Nanobody variants against an Enterococcus YCII-related domain-containing protein

The target is a YCII-related domain-containing protein from Enterococcus: MKEGSTLFVRIDYKNGAGEVTEQVAIASAQYLKQLSEERYLTAGVFGDMTTEEIDGAMVIFEAENLAEAKAISDADPVFQGGFYHYEIKQWHVMVTAIEQ

The starting nanobody, numbered sequentially rather than by an antibody scheme: EVQLVESGGGVVQPGGSLRLSCAASGFTSTFFVDYWYRQAAGIERELIAAITIGGRTYYVDSVKGRFTISRDNSENTMYLQMNSLRAEDTGLYYCARRQFTFAAAYTGPGDTSWGQGTLVTVSS

This is the structural model for those sequences.
Amino acid sequence: MKEGSTLFVRIDYKNGAGEVTEQVAIASAQYLKQLSEERYLTAGVFGDMTTEEIDGAMVIFEAENLAEAKAISDADPVFQGGFYHYEIKQWHVMVTAIEQ
Amino acid sequence: EVQLVESGGGVVQPGGSLRLSCAASGFTSTFFVDYWYRQAAGIERELIAAITIGGRTYYVDSVKGRFTISRDNSENTMYLQMNSLRAEDTGLYYCARRQFTFAAAYTGPGDTSWGQGTLVTVSS
Repeated sequence: MKEGSTLFVRIDYKNGAGEVTEQVAIASAQYLKQLSEERYLTAGVFGDMTTEEIDGAMVIFEAENLAEAKAISDADPVFQGGFYHYEIKQWHVMVTAIEQ
Repeated sequence: EVQLVESGGGVVQPGGSLRLSCAASGFTSTFFVDYWYRQAAGIERELIAAITIGGRTYYVDSVKGRFTISRDNSENTMYLQMNSLRAEDTGLYYCARRQFTFAAAYTGPGDTSWGQGTLVTVSS
């Protein structure tokens, strides 16, 4: 995370009962990995991994503004088939774990 | 090629202890959950304990307080310390690993890899 950076929180939601293919899901993971090499980006899942309950996904990443954050998110392969949508909000860091 | 190899099974008296080991090799994911399952004769394999890469653990009620799952990441080996063993703990004990990538957010976890099993017999 870089001082002065603007962060956005994206949360993904499933639309109905359809399923994305494994190929699309892998492409999404690769897309996010590539972005993480160019900017601050953290992606994870909600849920209890010990019982294999996965309860949604969240991505936090650096962008110039909301319009760019939406463009970055829209390009994610997972949103191309209509099986998922996202909601995204700007997130202002007020407290950090960095040593003081 | 991924591989899990259990060891440490044997015959023990009620109230006794055993330590099972599970050596992992060939896995490439940085995020995974390791499991111990057991199977008594004529019964479906049941989950008994789990440990995440970060060390968070889970136990079913029947073993909680008696069994301890742990992992040595430098040796890529997971353990199950079994204390206060009872006759009902007799069975074939399997270790398992399930790898996760971010793709799991959409398609669920990947395939489970299984060891061959190690036999634990608790008898007087």

All structures and binding outcomes described here are computed predictions, and none has been measured in an assay.

Variant 1. With binder arginine 98 changed to lysine and alanine 105 to leucine, both in CDR3, predicted affinity declines sharply. In the starting design, which remains the template, Arg98 forms a salt bridge with target Glu52, and Ala105 grazes target Val45, Ile54, Ala57 and Tyr84. The variant cannot be placed reliably. Lysine keeps the charge but may lack the reach, while leucine may crowd its neighbours.

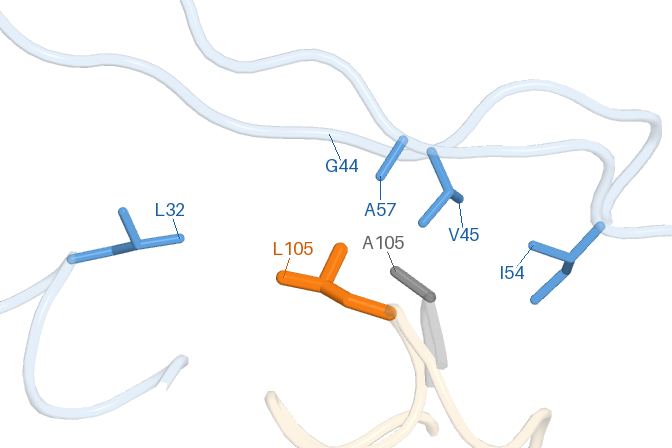
Alanine 105 to leucine, with the old side chain gray, the new one orange, and target residues including Val45, Ile54 and Ala57 blue. Only one of the repeated predictions is pictured each time, with dashes for its possible hydrogen bonds; the text follows the consensus of the predictions, so the two can differ.

Variant 2. Carrying phenylalanine 102 to leucine and tyrosine 106 to glutamate in CDR3, the modelled complex appears less stable than the template. Template Phe102 packs against target Ala29, Leu32, Ala43, Gly44 and Ala57. Binder Tyr106 hydrogen-bonds to target Arg10 and Asp12 and lies against Ala25, Val78 and Tyr84. No dependable pose emerges, but losing both rings plausibly leaves these surfaces poorly covered.

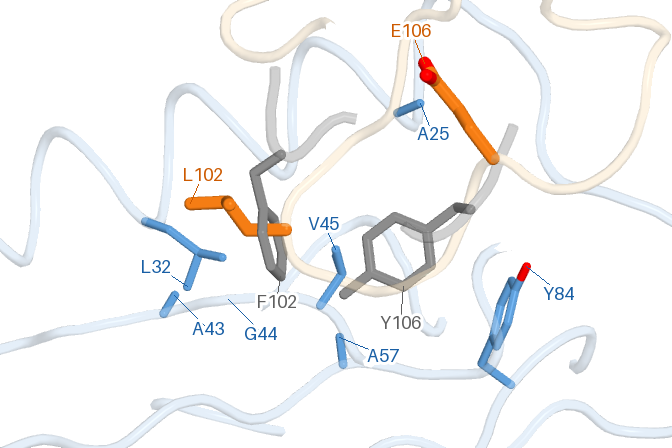
Phenylalanine 102 to leucine and tyrosine 106 to glutamate, with target Ala25, Leu32, Ala57 and Tyr84.

Variant 3. When phenylalanine 31 to tyrosine in CDR1 and alanine 104 to serine in CDR3 are applied, binding is expected to stay about the same, and the template is kept. Either ring at position 31 rests on target Met49, and either small residue at 104 only brushes target Ile54. Binder Tyr106 gains packing with target Val20 but loses its hydrogen bond to Arg10, and binder Pro109 stops packing against target Ile54.

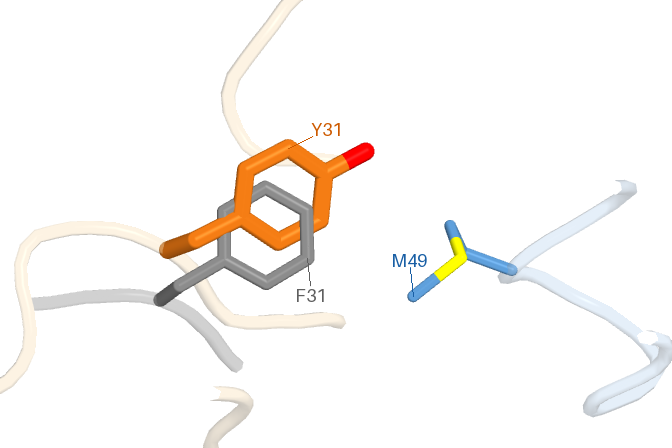
Phenylalanine 31 to tyrosine, beside target Met49.

Variant 4. For the variant with valine 33 to tryptophan in CDR1 and phenylalanine 102 to asparagine, computed affinity declines. Template Val33 contacts target Met49, and Phe102 occupies the nonpolar patch around target Leu32. The new contacts are uncertain. A polar amide probably suits that patch poorly, although the bulk of tryptophan could also be responsible.

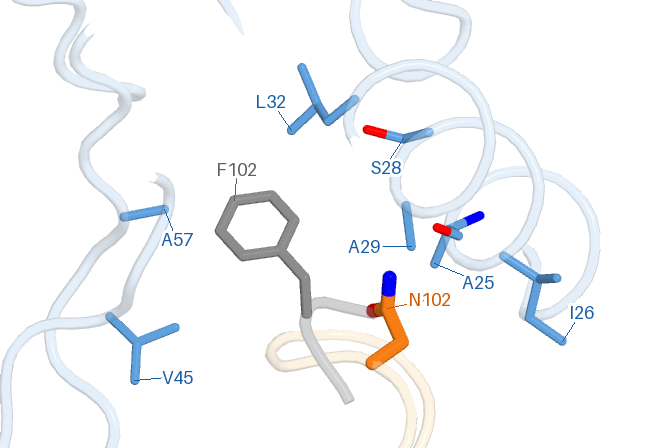
Phenylalanine 102 to asparagine, overlaid on the template pose near target Ala29, Leu32 and Ala57.

Variant 5. Carrying phenylalanine 31 to valine and arginine 98 to histidine, the complex is predicted to be less stable than the template. The original residues engage Met49 and Glu52, respectively, in one target loop. With no trustworthy pose, the explanation is tentative: valine offers the methionine less surface, and histidine, shorter than arginine and mostly neutral, is unlikely to preserve the salt bridge.

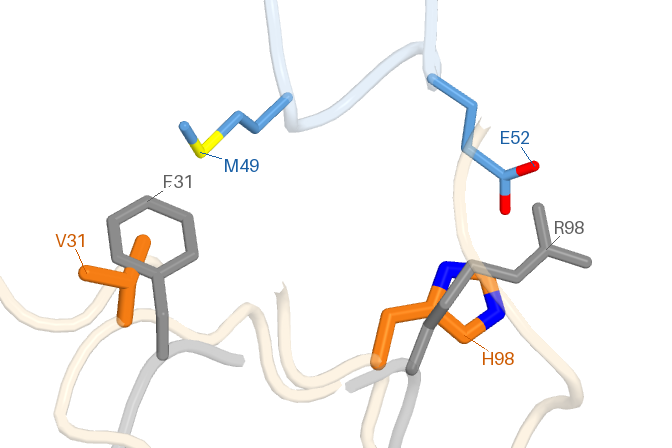
Arginine 98 to histidine and phenylalanine 31 to valine, with target Met49 and Glu52.

Variant 6. When phenylalanine 100 to asparagine and phenylalanine 102 to serine are applied in CDR3, binding is expected to weaken greatly. Template Phe100 spans target Met49 and Ile54, while Phe102 sits where a target helix meets the strands. The variant has no well-defined placement, consistent with small polar groups failing to replace two large hydrophobic surfaces.

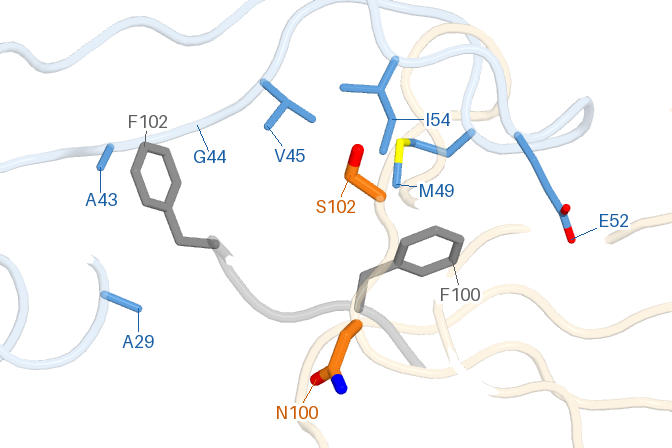
Phenylalanine 102 to serine and phenylalanine 100 to asparagine, overlaid on the template pose near target Ala43, Met49 and Ile54.

Variant 7. For phenylalanine 100 to aspartate with proline 109 to leucine, predicted affinity falls steeply. Both CDR3 residues contact target Ile54 in the template, and Phe100 also reaches target Met49. The new arrangement is unresolved. Aspartate would bring a negative charge close to target Glu52, and removing proline may loosen the loop.

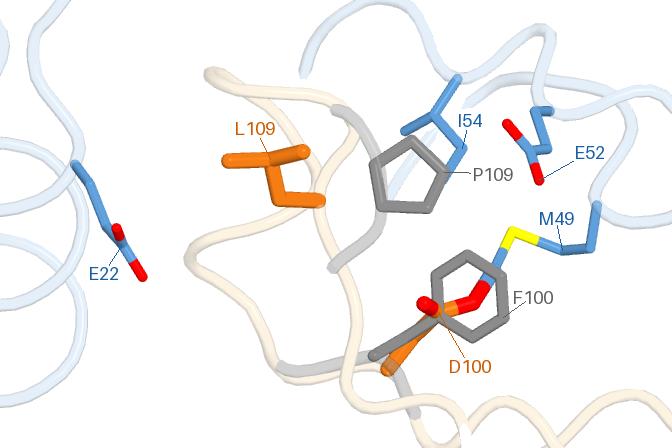
Phenylalanine 100 to aspartate and proline 109 to leucine, with target Glu22, Met49, Glu52 and Ile54.

Variant 8. Carrying serine 29 to valine in CDR1 and tyrosine 58 to histidine in CDR2, the modelled complex appears more stable, and this variant becomes the template. Tyr58 only skims target Thr50, whereas His58 packs against target Thr51. Binder Arg56 and Thr107 gain contacts with target Thr50 and Ala25, respectively, while Tyr106 loses its bond to target Arg10 and Pro109 its packing against target Ile54. The smaller polar ring may fit the threonines better. Binder position 29 makes no persistent contact before or after, but could act indirectly.

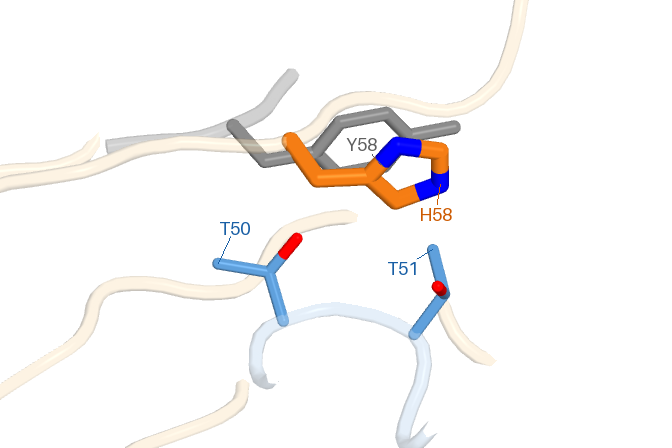
Tyrosine 58 to histidine, beside target Thr50 and Thr51.

Variant 9. When arginine 56 to serine in CDR2 and phenylalanine 100 to tyrosine are applied, binding is predicted to strengthen, and both mutations enter the template. Arg56 packs against target Thr50 and forms a salt bridge with target Asp48, whereas Ser56 retains only a glancing contact with Thr50. Tyr100 preserves the aromatic packing against target Met49. These contacts do not explain the gain.

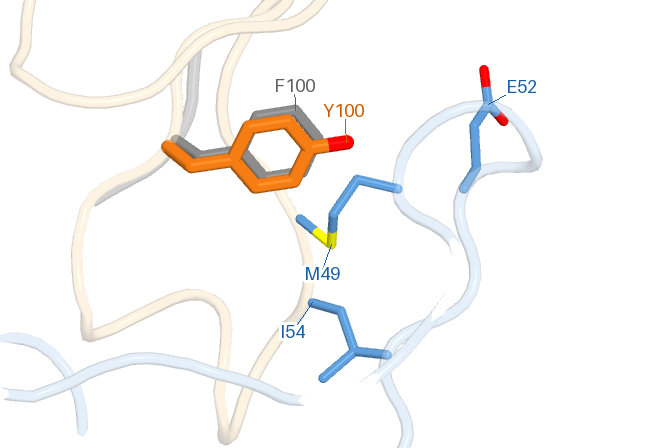
Phenylalanine 100 to tyrosine, with target Met49, Glu52 and Ile54.

Variant 10. For histidine 58 to asparagine with tyrosine 106 to tryptophan, computed affinity declines sharply. Template His58 covers target Thr50 and Thr51, and Tyr106 combines ring packing with a hydrogen bond to target Asp12. The variant yields no reliable geometry. Tryptophan is larger and lacks the hydroxyl, so it may fit poorly, while asparagine may cover less of the threonines.

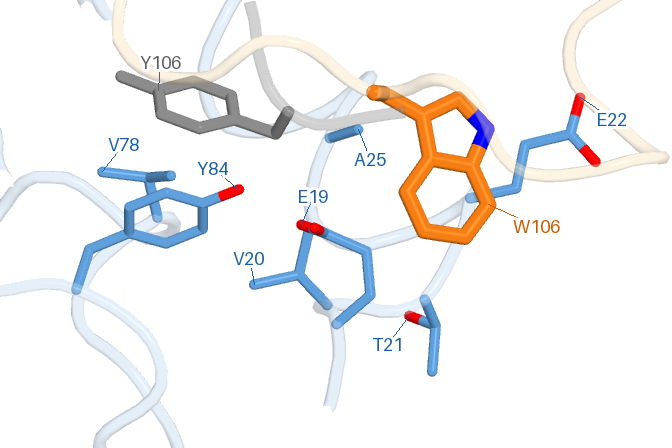
Tyrosine 106 to tryptophan, among target Val20, Ala25, Val78 and Tyr84.

Variant 11. Carrying arginine 98 to histidine and tyrosine 106 to valine, the modelled complex appears far less stable than the template. Its pose is uncertain, but two polar links are probably lost: the Arg98 salt bridge to target Glu52 and the Tyr106 hydrogen bond to target Asp12. Valine also seems too short to replace the ring against target Val78 and Tyr84.

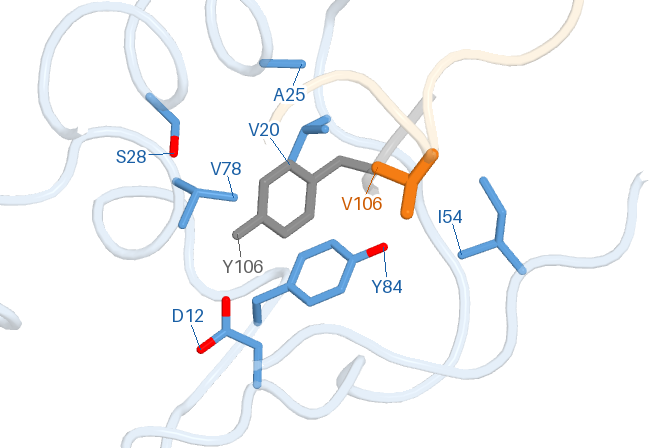
Tyrosine 106 to valine, overlaid on the template pose near target Asp12, Ala25, Val78 and Tyr84.

Variant 12. When threonine 52 to tyrosine in CDR2 and phenylalanine 102 to leucine are applied, binding is expected to weaken greatly. Tyr52 turns light contact with target Met49 and Thr50 into packing, and Leu102 keeps the ring's partners except target Ala57. Binder Tyr100 and Ala105 gain packing with target Ile54 and Ala57, while binder His58 and Thr107 lose theirs with target Thr51 and Ala25. Leucine may fill the patch less well, or Tyr52 may displace CDR2.

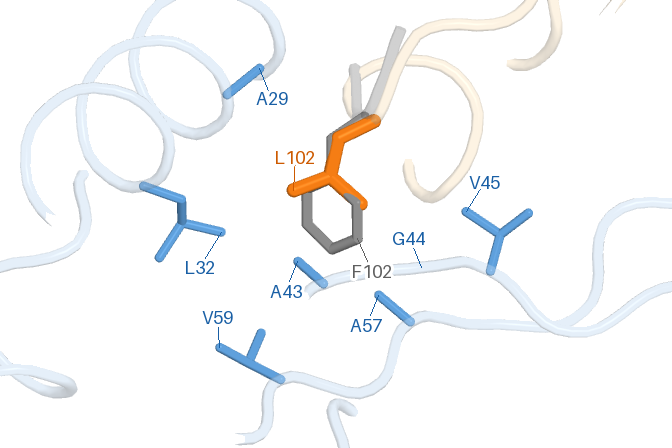
Phenylalanine 102 to leucine, among target Ala29, Leu32, Ala43, Gly44 and Ala57.

Variant 13. For phenylalanine 31 to leucine with tyrosine 35 to aspartate, both in CDR1, predicted affinity drops steeply. Template Phe31 rests on target Met49, and Tyr35 lightly touches target Met49, Thr50 and Glu52. Neither replacement holds a contact, and binder Val33 and His58 stop packing against target Met49 and Thr51. The two rings may together help seat this target loop.

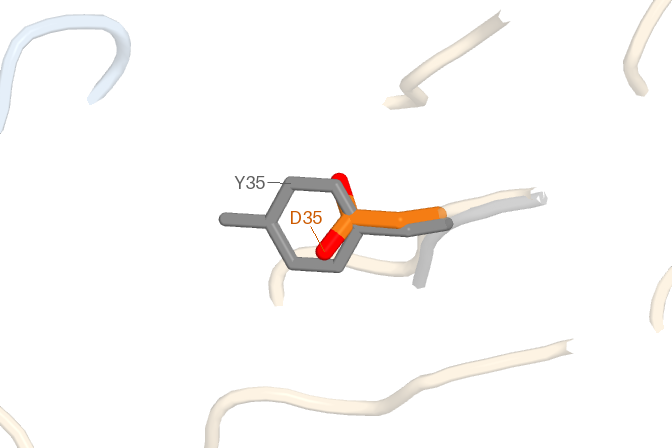
Tyrosine 35 to aspartate, with the template binder overlaid on the new pose and no target residue near enough to draw.

Variant 14. Carrying tyrosine 35 to glycine and alanine 105 to aspartate, the complex is predicted to be far less stable than the template. Both original residues touch the target only lightly, yet the variant cannot be positioned with confidence. Glycine may leave a gap beside the target loop, and aspartate would put a charge near nonpolar target Val45, Ile54 and Ala57.

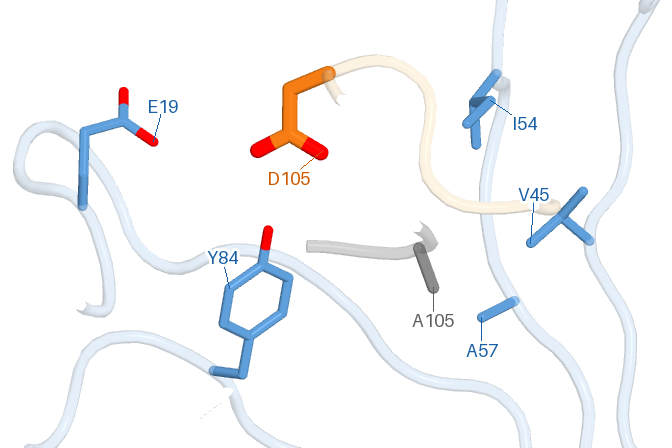
Alanine 105 to aspartate, overlaid on the template pose near target Val45, Ile54, Ala57 and Tyr84.

Variant 15. When tyrosine 35 to asparagine in CDR1 and alanine 50 to threonine in CDR2 are applied, binding is expected to weaken greatly. Asn35 loses the tyrosine's light contacts, while binder position 50 still grazes target Thr50. Binder Phe31, His58 and Thr107 lose packing with target Met49, Thr51 and Ala25, although binder Ile53 and Phe102 gain it with target Met49 and Val45. This again suggests a supporting role for Tyr35, without isolating it.

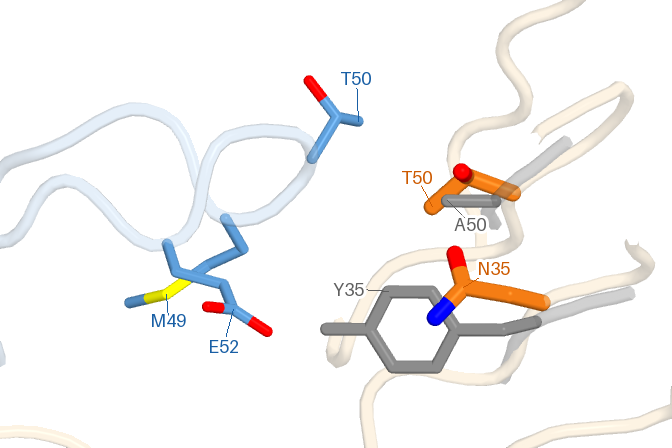
Tyrosine 35 to asparagine and alanine 50 to threonine, with target Met49, Thr50 and Glu52.

Variant 16. For threonine 52 to serine in CDR2 with threonine 107 to valine in CDR3, computed affinity declines sharply. Ser52 gives up faint contacts with target Met49 and Thr50, and binder position 107 switches from target Ala25 to Ile54. The switch may reflect a shifted CDR3, but these modest changes do not account for the size of the loss.

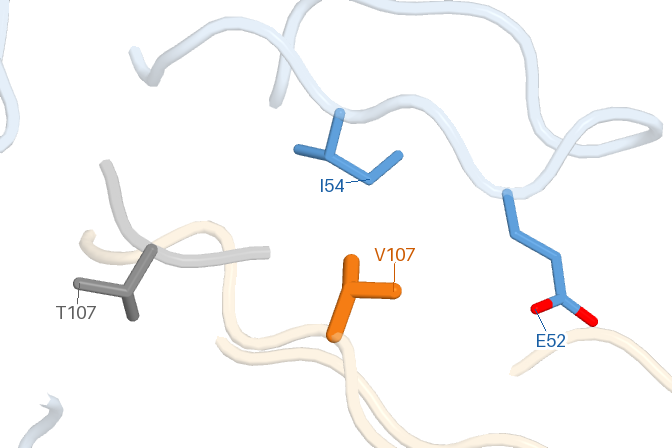
Threonine 107 to valine, with the template binder overlaid on the new pose near target Glu52 and Ile54.

Variant 17. Carrying threonine 52 to asparagine and phenylalanine 102 to glutamate, the modelled complex appears far less stable than the template. Binder Thr52 borders target Met49 and Thr50, and Phe102 covers the patch around target Leu32 and Ala57. No credible pose is obtained. Burying a carboxylate in that nonpolar patch is probably costly, though Asn52 may contribute.

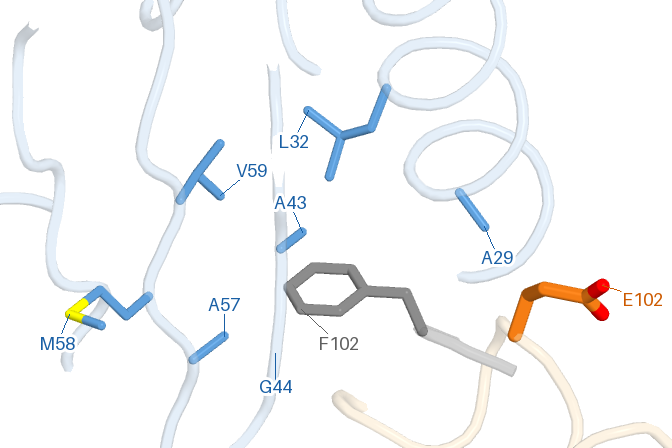
Phenylalanine 102 to glutamate, among target Leu32, Ala43, Ala57 and Val59.

Variant 18. When phenylalanine 31 to tyrosine and alanine 104 to glutamate are applied, binding is predicted to strengthen, and the variant becomes the template. Tyr31 keeps the packing against target Met49, and Glu104, like alanine, only brushes target Ile54. Binder Pro109 gains packing with target Glu52, while Phe102 and Thr107 lose it with target Ala29 and Ala25. The contacts offer no clear cause. Tyr31 also appears in the neutral variant 3, which hints at Glu104, but the templates differ.

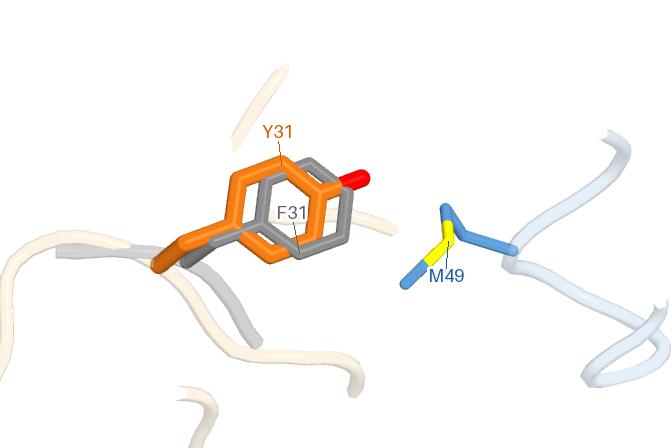
Phenylalanine 31 to tyrosine, next to target Met49.

Variant 19. For threonine 101 to tyrosine with proline 109 to histidine, both in CDR3, predicted affinity holds roughly steady, and the template is kept. Position 101 remains at the fringe of target Ala29, and His109 touches target Glu52 less closely than proline does. A hydrogen bond to Glu52 passes from binder Tyr35 to Tyr100, which also packs against it, and binder Thr107 meets target Glu22. These changes may offset one another.

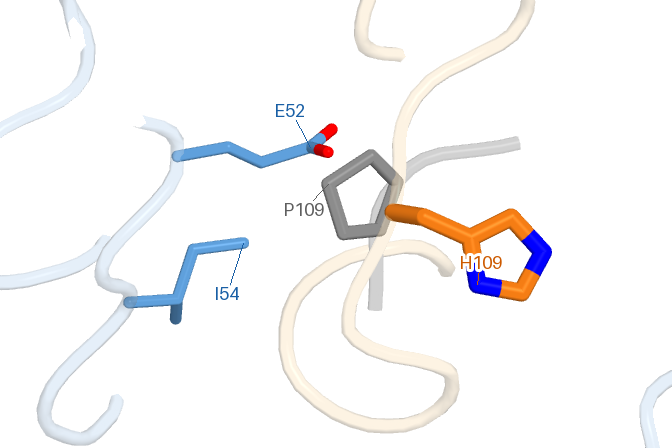
Proline 109 to histidine, with target Glu52 and Ile54.

The best design overall is variant 18, which is predicted to bind far better than the starting nanobody, with moderate confidence in its modelled interface. It carries serine 29 to valine, phenylalanine 31 to tyrosine, arginine 56 to serine, tyrosine 58 to histidine, phenylalanine 100 to tyrosine and alanine 104 to glutamate.

Final sequence: EVQLVESGGGVVQPGGSLRLSCAASGFTVTYFVDYWYRQAAGIERELIAAITIGGSTHYVDSVKGRFTISRDNSENTMYLQMNSLRAEDTGLYYCARRQYTFAEAYTGPGDTSWGQGTLVTVSS

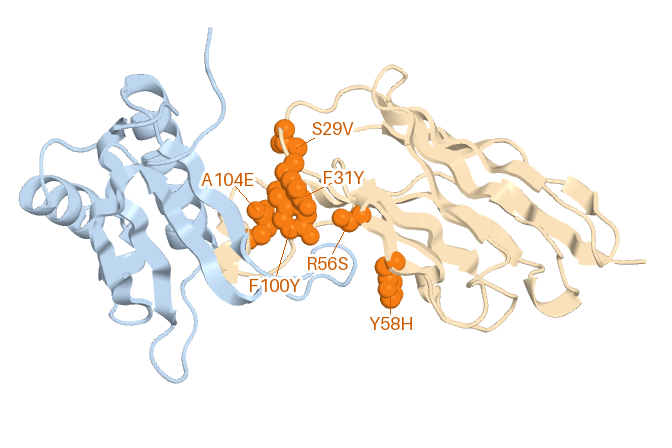
The final complex, with the target pale blue, the binder pale orange and side chains that differ from the start as orange spheres.

The predictions favor a binder that engages both the target's nonpolar helix-and-strand surface and its loop from Met49 to Glu52, although the paired mutations leave each individual preference an inference. On the first surface, they favor phenylalanine at binder position 102, against target Leu32, Ala43, Gly44, Val45, Ala57 and Val59. They also favor tyrosine at 106, whose ring meets target Ala25, Val78 and Tyr84 and which hydrogen-bonds to target Arg10 and Asp12. Binder Ala103, never varied, lies against target Ala25 and Ile26, and position 105 appears best kept small and uncharged.

At the target loop, the predictions favor aromatic rings at binder positions 31 and 100, which join Val33 around target Met49. They also favor histidine at 58 against target Thr50 and Thr51, and arginine at 98 and tyrosine at 35 as polar partners for target Glu52. The changes to avoid, judging by predicted binding, are smaller or charged residues at 102, small polar residues at 100, and replacement of binder Tyr35, Thr52, Arg98 or Tyr106, since every variant with such a mutation fares worse than its template.